Mutating an antibody Fv against ribosomal protein uL14c

The target was large ribosomal subunit protein uL14c from Euglena longa: MIQTQTYLNVSDNSGAKKIMCISIISTKRKYAKIGDTIIAVVKKASPNKIIKKSMIVKALIIRTTKPLYRKHNNMYISFNENAAIIINTDNTLKGTNIFGPVPRELMNIGFTNLNSTAKLII

The starting antibody Fv, numbered sequentially along each chain, was: VH: QVQLVQSGAEVKKPGASVKVSCKAFGYTFTDHDMHWVRQAPGQGLEWVGWIDPDDGDTNYAQKFQGRVTMTRDTSISTAYMELSRLRSDDTAVYYCAREDEKLVGLEIWGQGTMVTVSS VL: DIQMTQSPSSVSASVGDRVTIACRASESILIVVNWYQQRPGKAPQLLIYANTKLASGVPSRFSGSGSGTDFTLTINSLQPEDFATYYCQQINDGSWTFGGGTKLEIK

Predicted complex (target, then binder):
């Protein structure tokens, strides 16, 4: 479950590697899920990138360890990690490349270029 | 008990360098970034930069870029800040402060080290 | 760098008063603004982090609020130990910029 102080892996090429959740923007619930946006602090970053450690970023949750129910085929999908990608304040993607699988449920939430940037949609 | 203990006061002439130490107690030194913040007499707080003691990575405020060097010795849990080419306006109390792992702030502070630059 | 402009630079108040201190960012920021208290001759102490969250051991009479460019620290029912200097801080751009400070003095 993703809440304040939860660490997430960053699955894009924005420069951030690990982030910690500070606040959940997109819901009033205590826990965030796939498709929610959060405010986070960068805890680990790649060298020589615009994003540095300790910066505050907005992020979109793309994978969680909690099972996601798919009513269409009565199945559950889950991931081995909690993962996010960095987004700008206007909800555009910061990175140009998303690593790993992106659940299809995200394609309906209106983030610009998500469909074209994700290489594996499951 | 978590605490930070800094080296003693220093008096320097313009053009010299100063190296301030900050020894950490009561926690795993490499788990938390160490910040340096200064305060000129009667003035406000000014952030100098941070060091990650695990890998030695640093980030300096633009004002100090090129004059400040932050280092650490993990064997004695000690962080260092060196400021070169000192000027009279570098006269200040220099604090070390530990970034909390769970918070986005500086919760634990050293006692401060007065550095006086006078001709 | 994002600059923080703090006002007023000083304020006089009495025990029991309610005081509000303002901090304005030079551009709109995400909600991560910290507040520090510094008593005379002492190191600063973290008071509020992430705009609204109280640091460990901080009394509930302290509160933070705000968004965009405008942030406030409010102290309800001042106590004698609250007469100090208060600093806001932003970290949004990776530079840990402090405001100029507000000295809270006893009337």
């Amino acid at each position: 479950m993703i809440q304040t102080q939860t660490y997430l892996n960053v699955s894009d090429n924005s420069g951030a590697k690990k982030i910690m959740c500070i606040s959940i923007i997109s819901t009033k619930r205590k826990y965030a899920k796939i498709g929610d946006t959060i405010i986070a602090v960068v805890k680990k970053a790649s060298p020589n990138k615009i994003i540095k450690k300790s910066m505050i970023v907005k992020a979109l949750i793309i994978r969680t360890t909690k099972p996601l129910y798919r009513k269409h085929n009565n199945m559950y999908i889950s991931f081995n990690e909690n993962a996010a990608i960095i987004i700008n304040t206007d909800n555009t993607l910061k990175g140009t490349n998303i690593f790993g699988p992106v659940p299809r449920e995200l394609m309906n939430i209106g983030f610009t270029n998500l469909n074209s940037t994700a290489k594996l949609i499951i | 008990q978590v605490q930070l203990v800094q080296s003693g006061a220093e008096v320097k002439k313009p053009g010299a360098s100063v190296k301030v130490s900050c020894k950490a107690f009561g926690y795993t030194f490499t788990d938390h970034d160490m910040h340096w913040v200064r305060q000129a007499p009667g003035q406000g707080l000014e952030w100098v930069g941070w060091i990650d003691p695990d890998d030695g990575d640093t980030n300096y405020a633009q004002k100090f870029q090129g004059r400040v060097t932050m280092t650490r010795d993990t064997s004695i849990s000690t962080a260092y800040m060196e400021l070169s080419r000192l000027r009279s306006d570098d006269t200040a109390v220099y604090y070390c402060a530990r970034e909390d792992e769970k918070l986005v702030g500086l919760e634990i502070w050293g006692q401060g080290t007065m550095v006086t630059v006078s001709s | 760098d994002i600059q923080m402009t703090q006002s007023p630079s000083s304020v006089s108040a009495s025990v029991g008063d309610r005081v509000t201190i303002a901090c304005r960012a030079s551009e709109s920021i995400l909600i991560v603004v910290n507040w520090y208290q510094q008593r005379p001759g002492k190191a600063p102490q973290l008071l509020i982090y992430a705009n609204t969250k109280l640091a460990s051991g901080v009394p509930s009479r302290f509160s933070g609020s705000g968004s965009g460019t405008d942030f406030t620290l409010t102290i309800n029912s001042l106590q004698p130990e609250d007469f100090a200097t208060y600093y806001c801080q932003q970290i949004n751009d990776g530079s840990w910029t402090f405001g100029g400070g507000t000295k809270l003095e006893i009337k």

All structures were computed rather than measured, so every verdict on binding is a prediction drawn from a modeled interface.

Variant 1. Heavy D52W, heavy E101L and light N92M together made a far poorer predicted binder than the starting design, our first template. In that template, heavy D52 formed a salt bridge with target K53, while heavy E101 and light N92 made backbone hydrogen bonds to target K43 and I56, respectively. The variant could not be placed reliably on the target. Removing acids beside lysines may have hurt, but no mutation could be singled out.

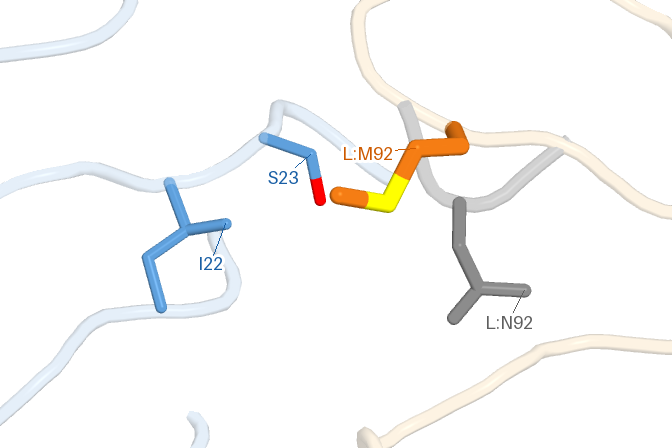
Light N92M is shown with target I22 and S23, the old binder laid onto the new pose, with the old side chain gray, the new one orange and target residues blue. Dashes in these pictures mark polar contacts in a single prediction; the text follows the consensus of the predictions, so the two can differ.

Variant 2. Light N92Q alone left predicted binding about the same. Glutamine, an amide one carbon longer than asparagine, kept the backbone-to-backbone hydrogen bond with target I56 and replaced packing against that residue with a further bond to its backbone. Meanwhile, heavy V104 lost its packing against target I22. The gain and losses may have balanced, and the template stayed.

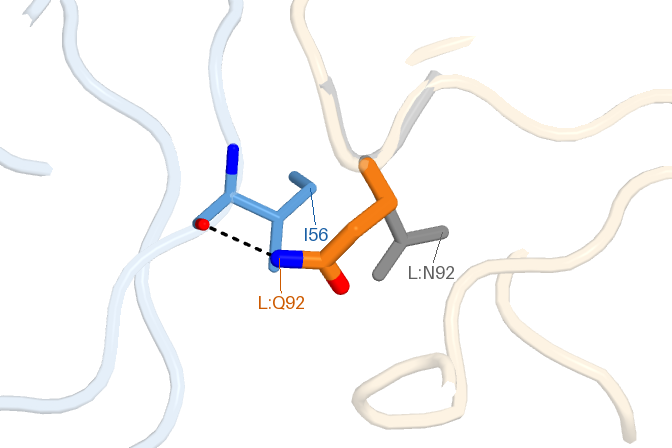
Light N92Q is shown with target I56.

Variant 3. Light I91T was predicted to improve binding. The isoleucine, in CDR-L3, had simply rested against target I56. Threonine preserved that contact and added a hydrogen bond to the backbone of target S54, while heavy K102 gained a backbone bond to target Q5. Threonine is branched like isoleucine but carries a hydroxyl, which plausibly suited a spot where a nonpolar side chain lay beside available backbone. This became the template.

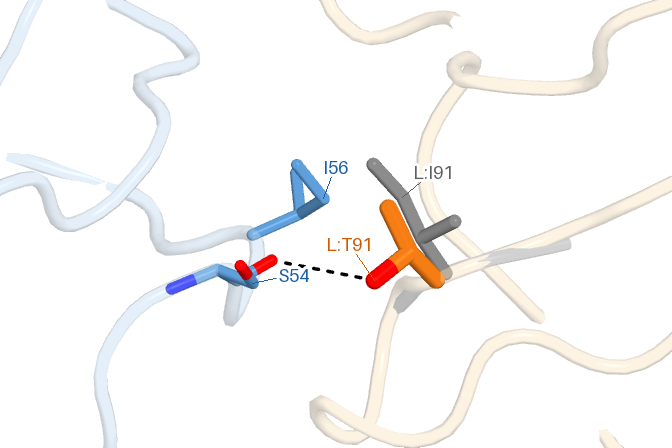
Light I91T appears with target S54 and I56.

Variant 4. With heavy V104I, the design was about as likely to bind as the template, by the model. Isoleucine lay against target I22 and V41 just as valine had, so its extra carbon found no new partner. Light I31 gained contact with target I22, but polar links elsewhere disappeared, including the salt bridge from heavy E99 to target K43. The mutation was not kept.

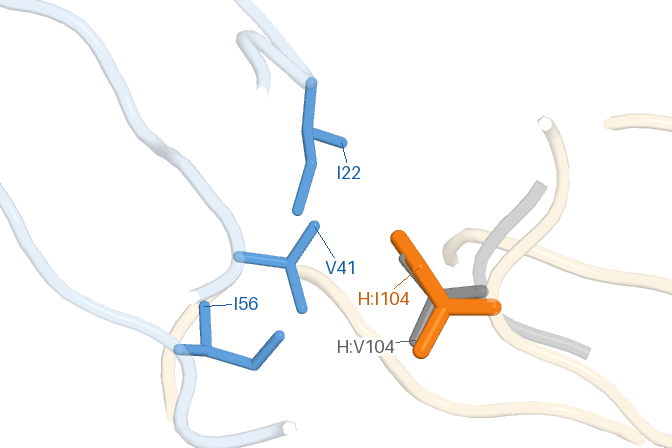
Heavy V104I is drawn with target I22, V41 and I56.

Variant 5. Heavy K102N, combined with light V32E, T91S and N92Y, was predicted to impair binding severely. In the template, heavy K102 met target Q5, all three light positions touched target I56, and light V32 also reached target I22. The model found no dependable arrangement for the variant, which was dropped. Putting glutamate against two isoleucines would probably be costly, although the other mutations could have contributed.

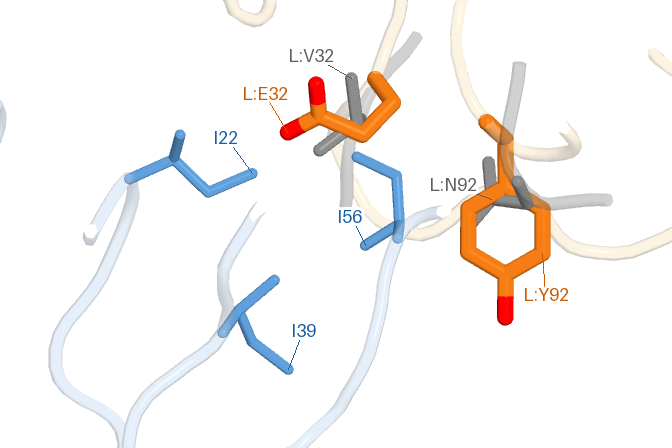
Light V32E and N92Y are shown with target I22, I39 and I56.

Variant 6. Pairing heavy E99L with light L30F gave a better predicted binder. At light 30, phenylalanine retained leucine's contacts with target I39, I56 and V57, and its broader ring extended to target K58 and T89. Heavy L99 made no lasting contact, but heavy E101 took over its position's former salt bridge to target K43. Wider packing or rearranged charges could explain the gain, despite some contacts lost elsewhere. Both mutations entered the template.

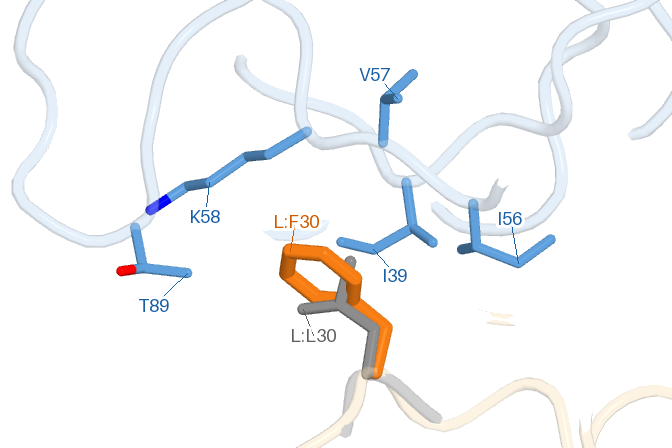
Light L30F appears with target I39, I56, V57, K58 and T89.

Variant 7. Light N92Q and S95N were predicted to leave binding essentially unchanged. Glutamine again added a hydrogen bond to the backbone of target I56, and light N95 bonded to target K52, where serine had lacked a regular partner. However, light T91 lost a bond to target S54. New hydrogen bonds often yield little because they replace bonds to water, which may have applied here. The template stood.

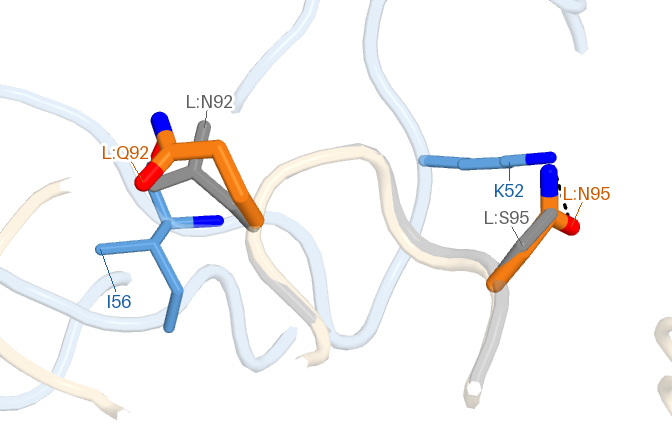
Light N92Q and S95N are drawn with target K52 and I56.

Variant 8. Heavy D57E and E107D, with light S95N and W96F, made the design slightly more likely to bind, by the model. Light F96 leaned against target S54, to which tryptophan had hydrogen-bonded. Heavy E57 and light N95 only grazed target K53 and K52, respectively, and heavy 107 remained without a stable contact. Light N92 regained packing against target I56, while light T91 lost its hold on target S54 and I56. These exchanges did not clearly explain the small gain, but all four mutations were carried forward.

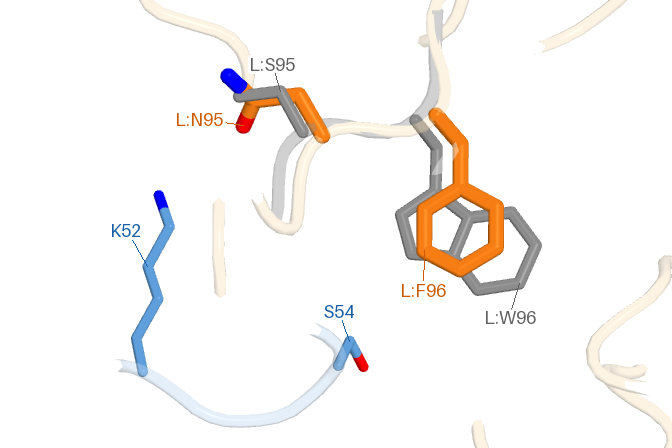
Light W96F and S95N are shown with target K52 and S54.

Variant 9. Light N92D with light G94I produced a much poorer predicted binder. Light N92 had paired its backbone with that of target I56, and light G94 had skimmed target K53, S54 and M55. The variant's position was too uncertain to read contacts from. A branched side chain in place of glycine might have crowded or reshaped CDR-L3, and the new negative charge might also have hurt. Neither mutation was retained.

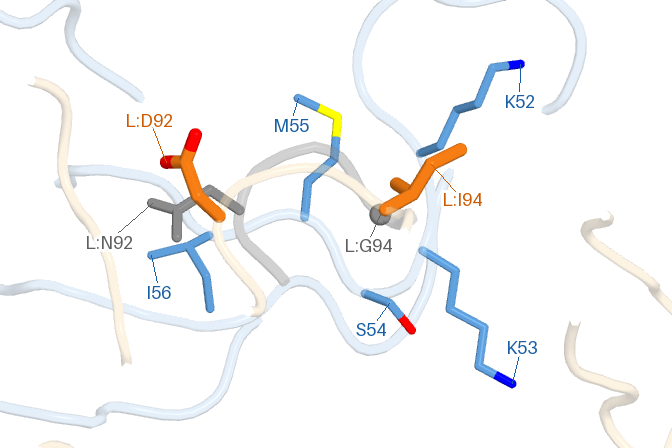
Light G94I and N92D appear with target K52, K53, S54, M55 and I56.

Variant 10. Heavy D33E was neither a clearly better nor a poorer predicted binder. The longer acid gave up aspartate's salt bridge with target K53 and hydrogen-bonded to target S54 instead. Heavy D55 and E57 then formed salt bridges with that lysine, suggesting that the acids around it could cover for one another. The template kept aspartate.

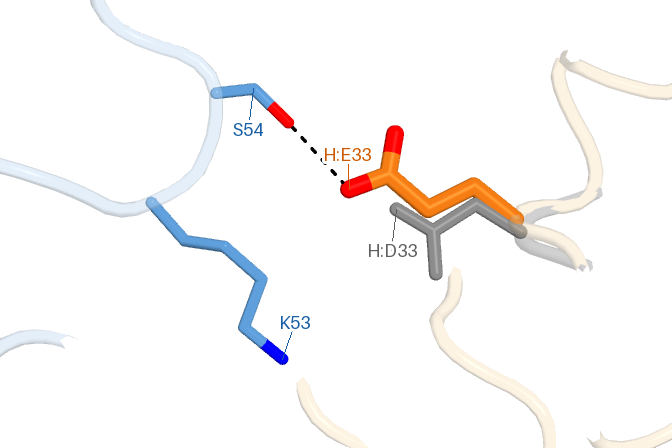
Heavy D33E is drawn with target K53 and S54.

Variant 11. Light F30Y and I31Y made little difference to predicted binding. Light Y30 covered the same target residues as phenylalanine, with no new bond from its hydroxyl. Light I31 had only brushed target S23, and tyrosine merely brushed target I25 as well. Light N92 also lost its packing against target I56. The added bulk apparently found little to do, and the template was unchanged.

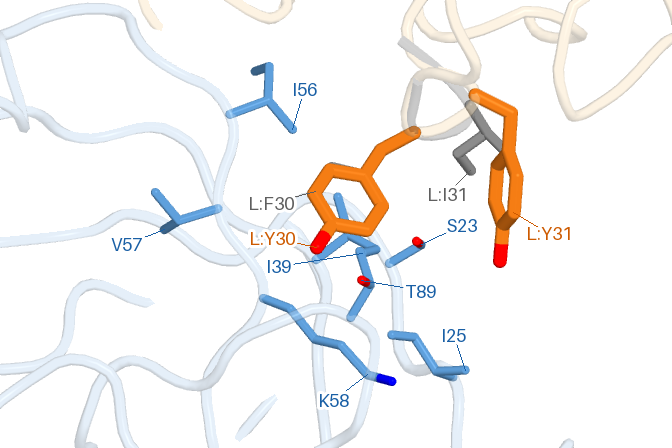
Light F30Y and I31Y are shown with target S23, I25, I39, I56, V57, K58 and T89.

Variant 12. Light N92I was less likely to bind than the template, by the model. Isoleucine preserved both the backbone pairing and the packing with target I56, so its own contacts did not explain the decline. Elsewhere, light F30 lost contact with target I56, although heavy N59 and K102 gained hydrogen bonds. Perhaps a side chain branched so near the backbone disturbed its neighbors more than asparagine or glutamine did. The mutation was discarded.

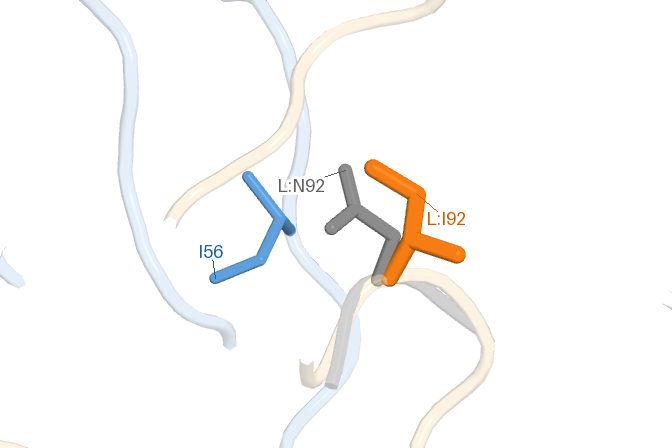
Light N92I appears with target I56.

Variant 13. Heavy K102Y, light F30L and light N92Q were together predicted to improve binding slightly. Heavy Y102 kept lysine's contact with target Q5 and added target M20, whose sulfur-containing side chain is a natural partner for a ring. Back at leucine, light 30 no longer reached target K58 and T89, while light I31 settled against target I39. Light Q92 again traded packing for an extra bond to the backbone of target I56. The tyrosine may have helped, but it was never tested alone. All three mutations passed into the template.

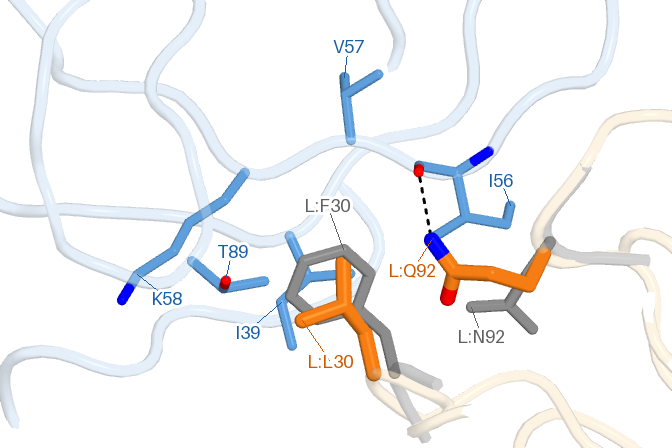
Light F30L and N92Q are drawn with target I39, I56, V57, K58 and T89.

Variant 14. Light I31F was predicted to impair binding. Phenylalanine touched more of the target than isoleucine had, adding I22 and S23 to I39. Yet light L30 came away from target I39, and light F96 from target S54. The ring seemed to win its contacts at the expense of other light-chain residues, so the template kept isoleucine.

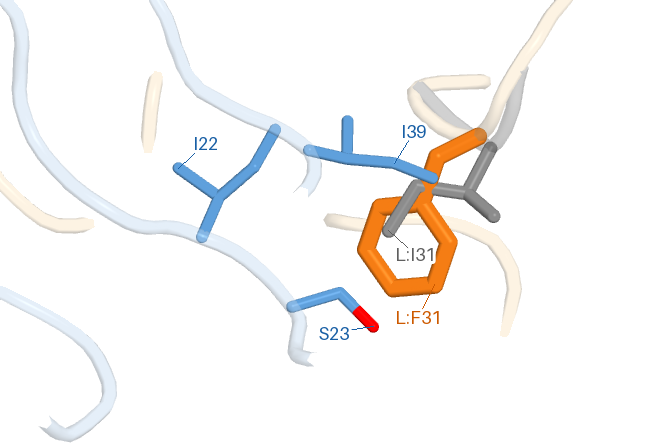
Light I31F is shown with target I22, S23 and I39.

Variant 15. With heavy E57W and N59E plus light L30W and V32Y, the design was far less likely to bind, by the model. Previously, heavy E57 had grazed target K53, heavy N59 had hydrogen-bonded to target K52, and light L30 and V32 had together covered target I22, I39, I56 and V57. No trustworthy complex emerged, and the variant was set aside. Two large rings in CDR-L1 may have overfilled that patch, though the heavy mutations could not be excluded.

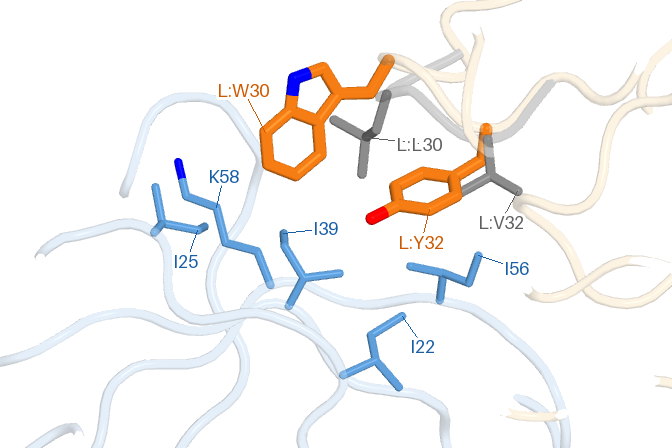
Light L30W and V32Y appear with target I22, I25, I39, I56 and K58, the old binder laid onto the new pose.

Variant 16. Heavy D33Y and V104I yielded a slightly poorer predicted binder. Tyrosine replaced the salt bridge to target K53 with only glancing contact, though heavy D55 picked up that lysine. Heavy I104 sat more firmly against target V41 than valine had, but heavy E101 lost its salt bridge to target K43. Since heavy V104I had been neutral on an earlier template, losing the acid at heavy 33 was the likelier cause. Neither mutation was adopted.

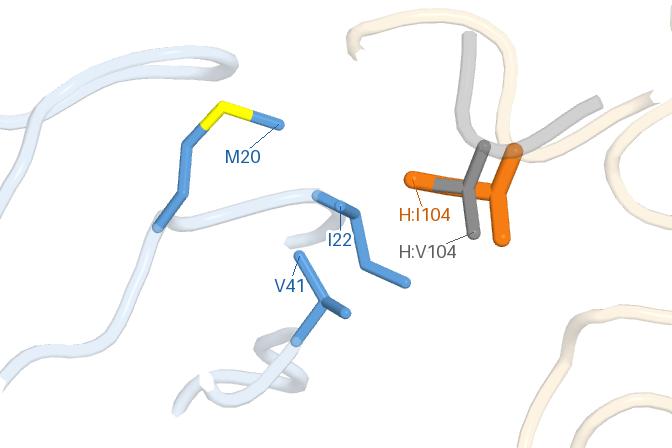
Heavy V104I is drawn with target M20, I22 and V41.

Variant 17. Heavy H32N together with light I31P was predicted to improve binding. Proline rested against target I39 as isoleucine had, and heavy 32 had no persistent target contact before or after. Heavy E101 exchanged its salt bridge with target K43 for a hydrogen bond to target Y7. The contacts offered no obvious explanation. Proline restricts the backbone and may have steadied CDR-L1, but an indirect effect of the asparagine was also possible. The pair joined the template.

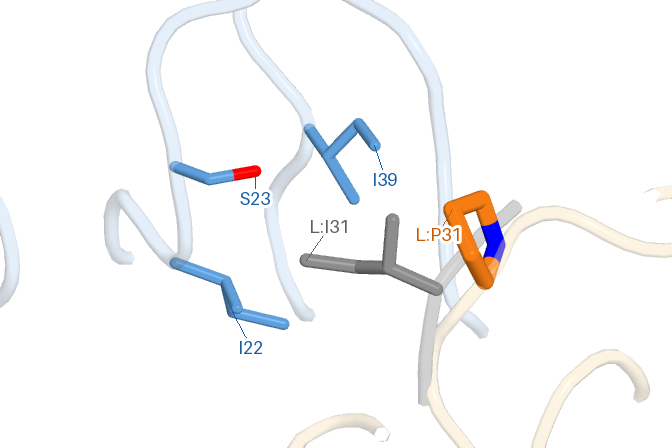
Light I31P is shown with target I22, S23 and I39.

Variant 18. Heavy Y102K, light L30I and light V32I made a poorer predicted binder. Heavy K102 still met target Q5 but lost target M20, and light I30 fell short of target K58, which leucine reached in this template. Light I32 gained contact with target I39 as light P31 lost it, and heavy E101 switched back from target Y7 to its salt bridge with target K43. Either the missing ring or the altered CDR-L1 packing might have been responsible. The template remained.

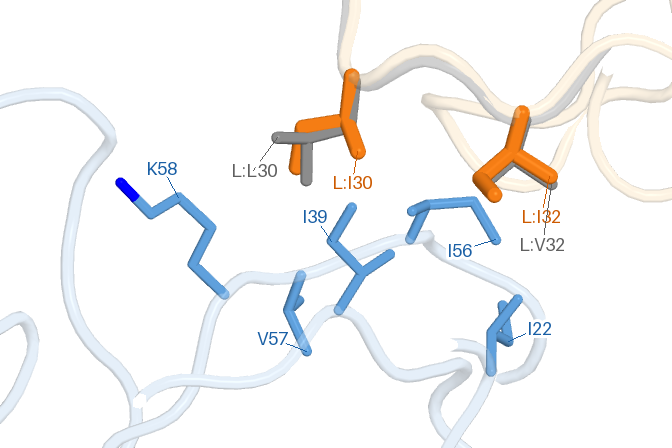
Light L30I and V32I appear with target I22, I39, I56, V57 and K58.

The best design overall was variant 17, a far better predicted binder than the start, with a confidently modeled interface. It carried heavy H32N, D57E, E99L, K102Y and E107D, and light I31P, I91T, N92Q, S95N and W96F.

Its sequence was: VH: QVQLVQSGAEVKKPGASVKVSCKAFGYTFTDNDMHWVRQAPGQGLEWVGWIDPDDGETNYAQKFQGRVTMTRDTSISTAYMELSRLRSDDTAVYYCARLDEYLVGLDIWGQGTMVTVSS VL: DIQMTQSPSSVSASVGDRVTIACRASESILPVVNWYQQRPGKAPQLLIYANTKLASGVPSRFSGSGSGTDFTLTINSLQPEDFATYYCQQTQDGNFTFGGGTKLEIK

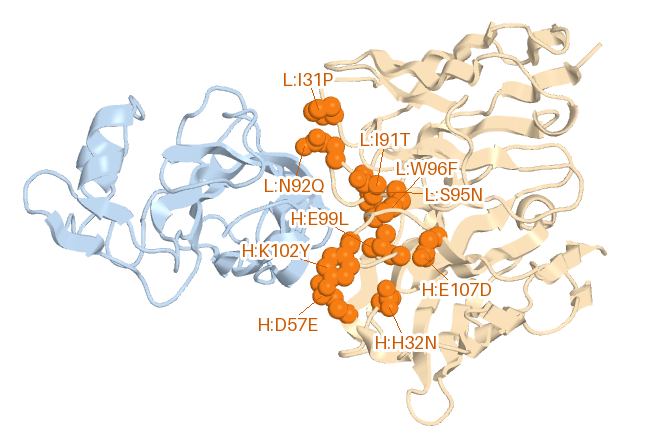
The whole final complex is shown with the target pale blue, the binder pale orange and the side chains that differ from the start as orange spheres.

So what did this target want from a binder? Over the hydrophobic patch of target I22, I39, I56 and V57, the predictions favored modestly sized nonpolar side chains: leucine or phenylalanine at light 30, proline at light 31 and valine at light 32. Beside these, they favored an uncharged amide at light 92, with its backbone paired to target I56, and accepted phenylalanine at light 96 against target S54. Threonine at light 91 was the only gain traced to a single mutation, although its contacts did not persist.

On the heavy chain, the predictions favored acids at 33 and 52 around target K53, with heavy W50 lying against that lysine. In CDR-H3, the preferred arrangement had heavy E101 hydrogen-bonded to target Y7 and K43, a tyrosine at heavy 102 over target Q5 and M20, and valine or isoleucine at heavy 104 against target V41.

The predictions argued against phenylalanine at light 31 and isoleucine at light 92, each tested alone. On the less specific evidence of combined mutations, they also disfavored removing the acids facing target K53, putting charge or several large rings on the hydrophobic patch, and replacing light G94 with a bulky residue. Overall, they favored side chains that fitted alongside their neighbors over those that simply touched more of the target.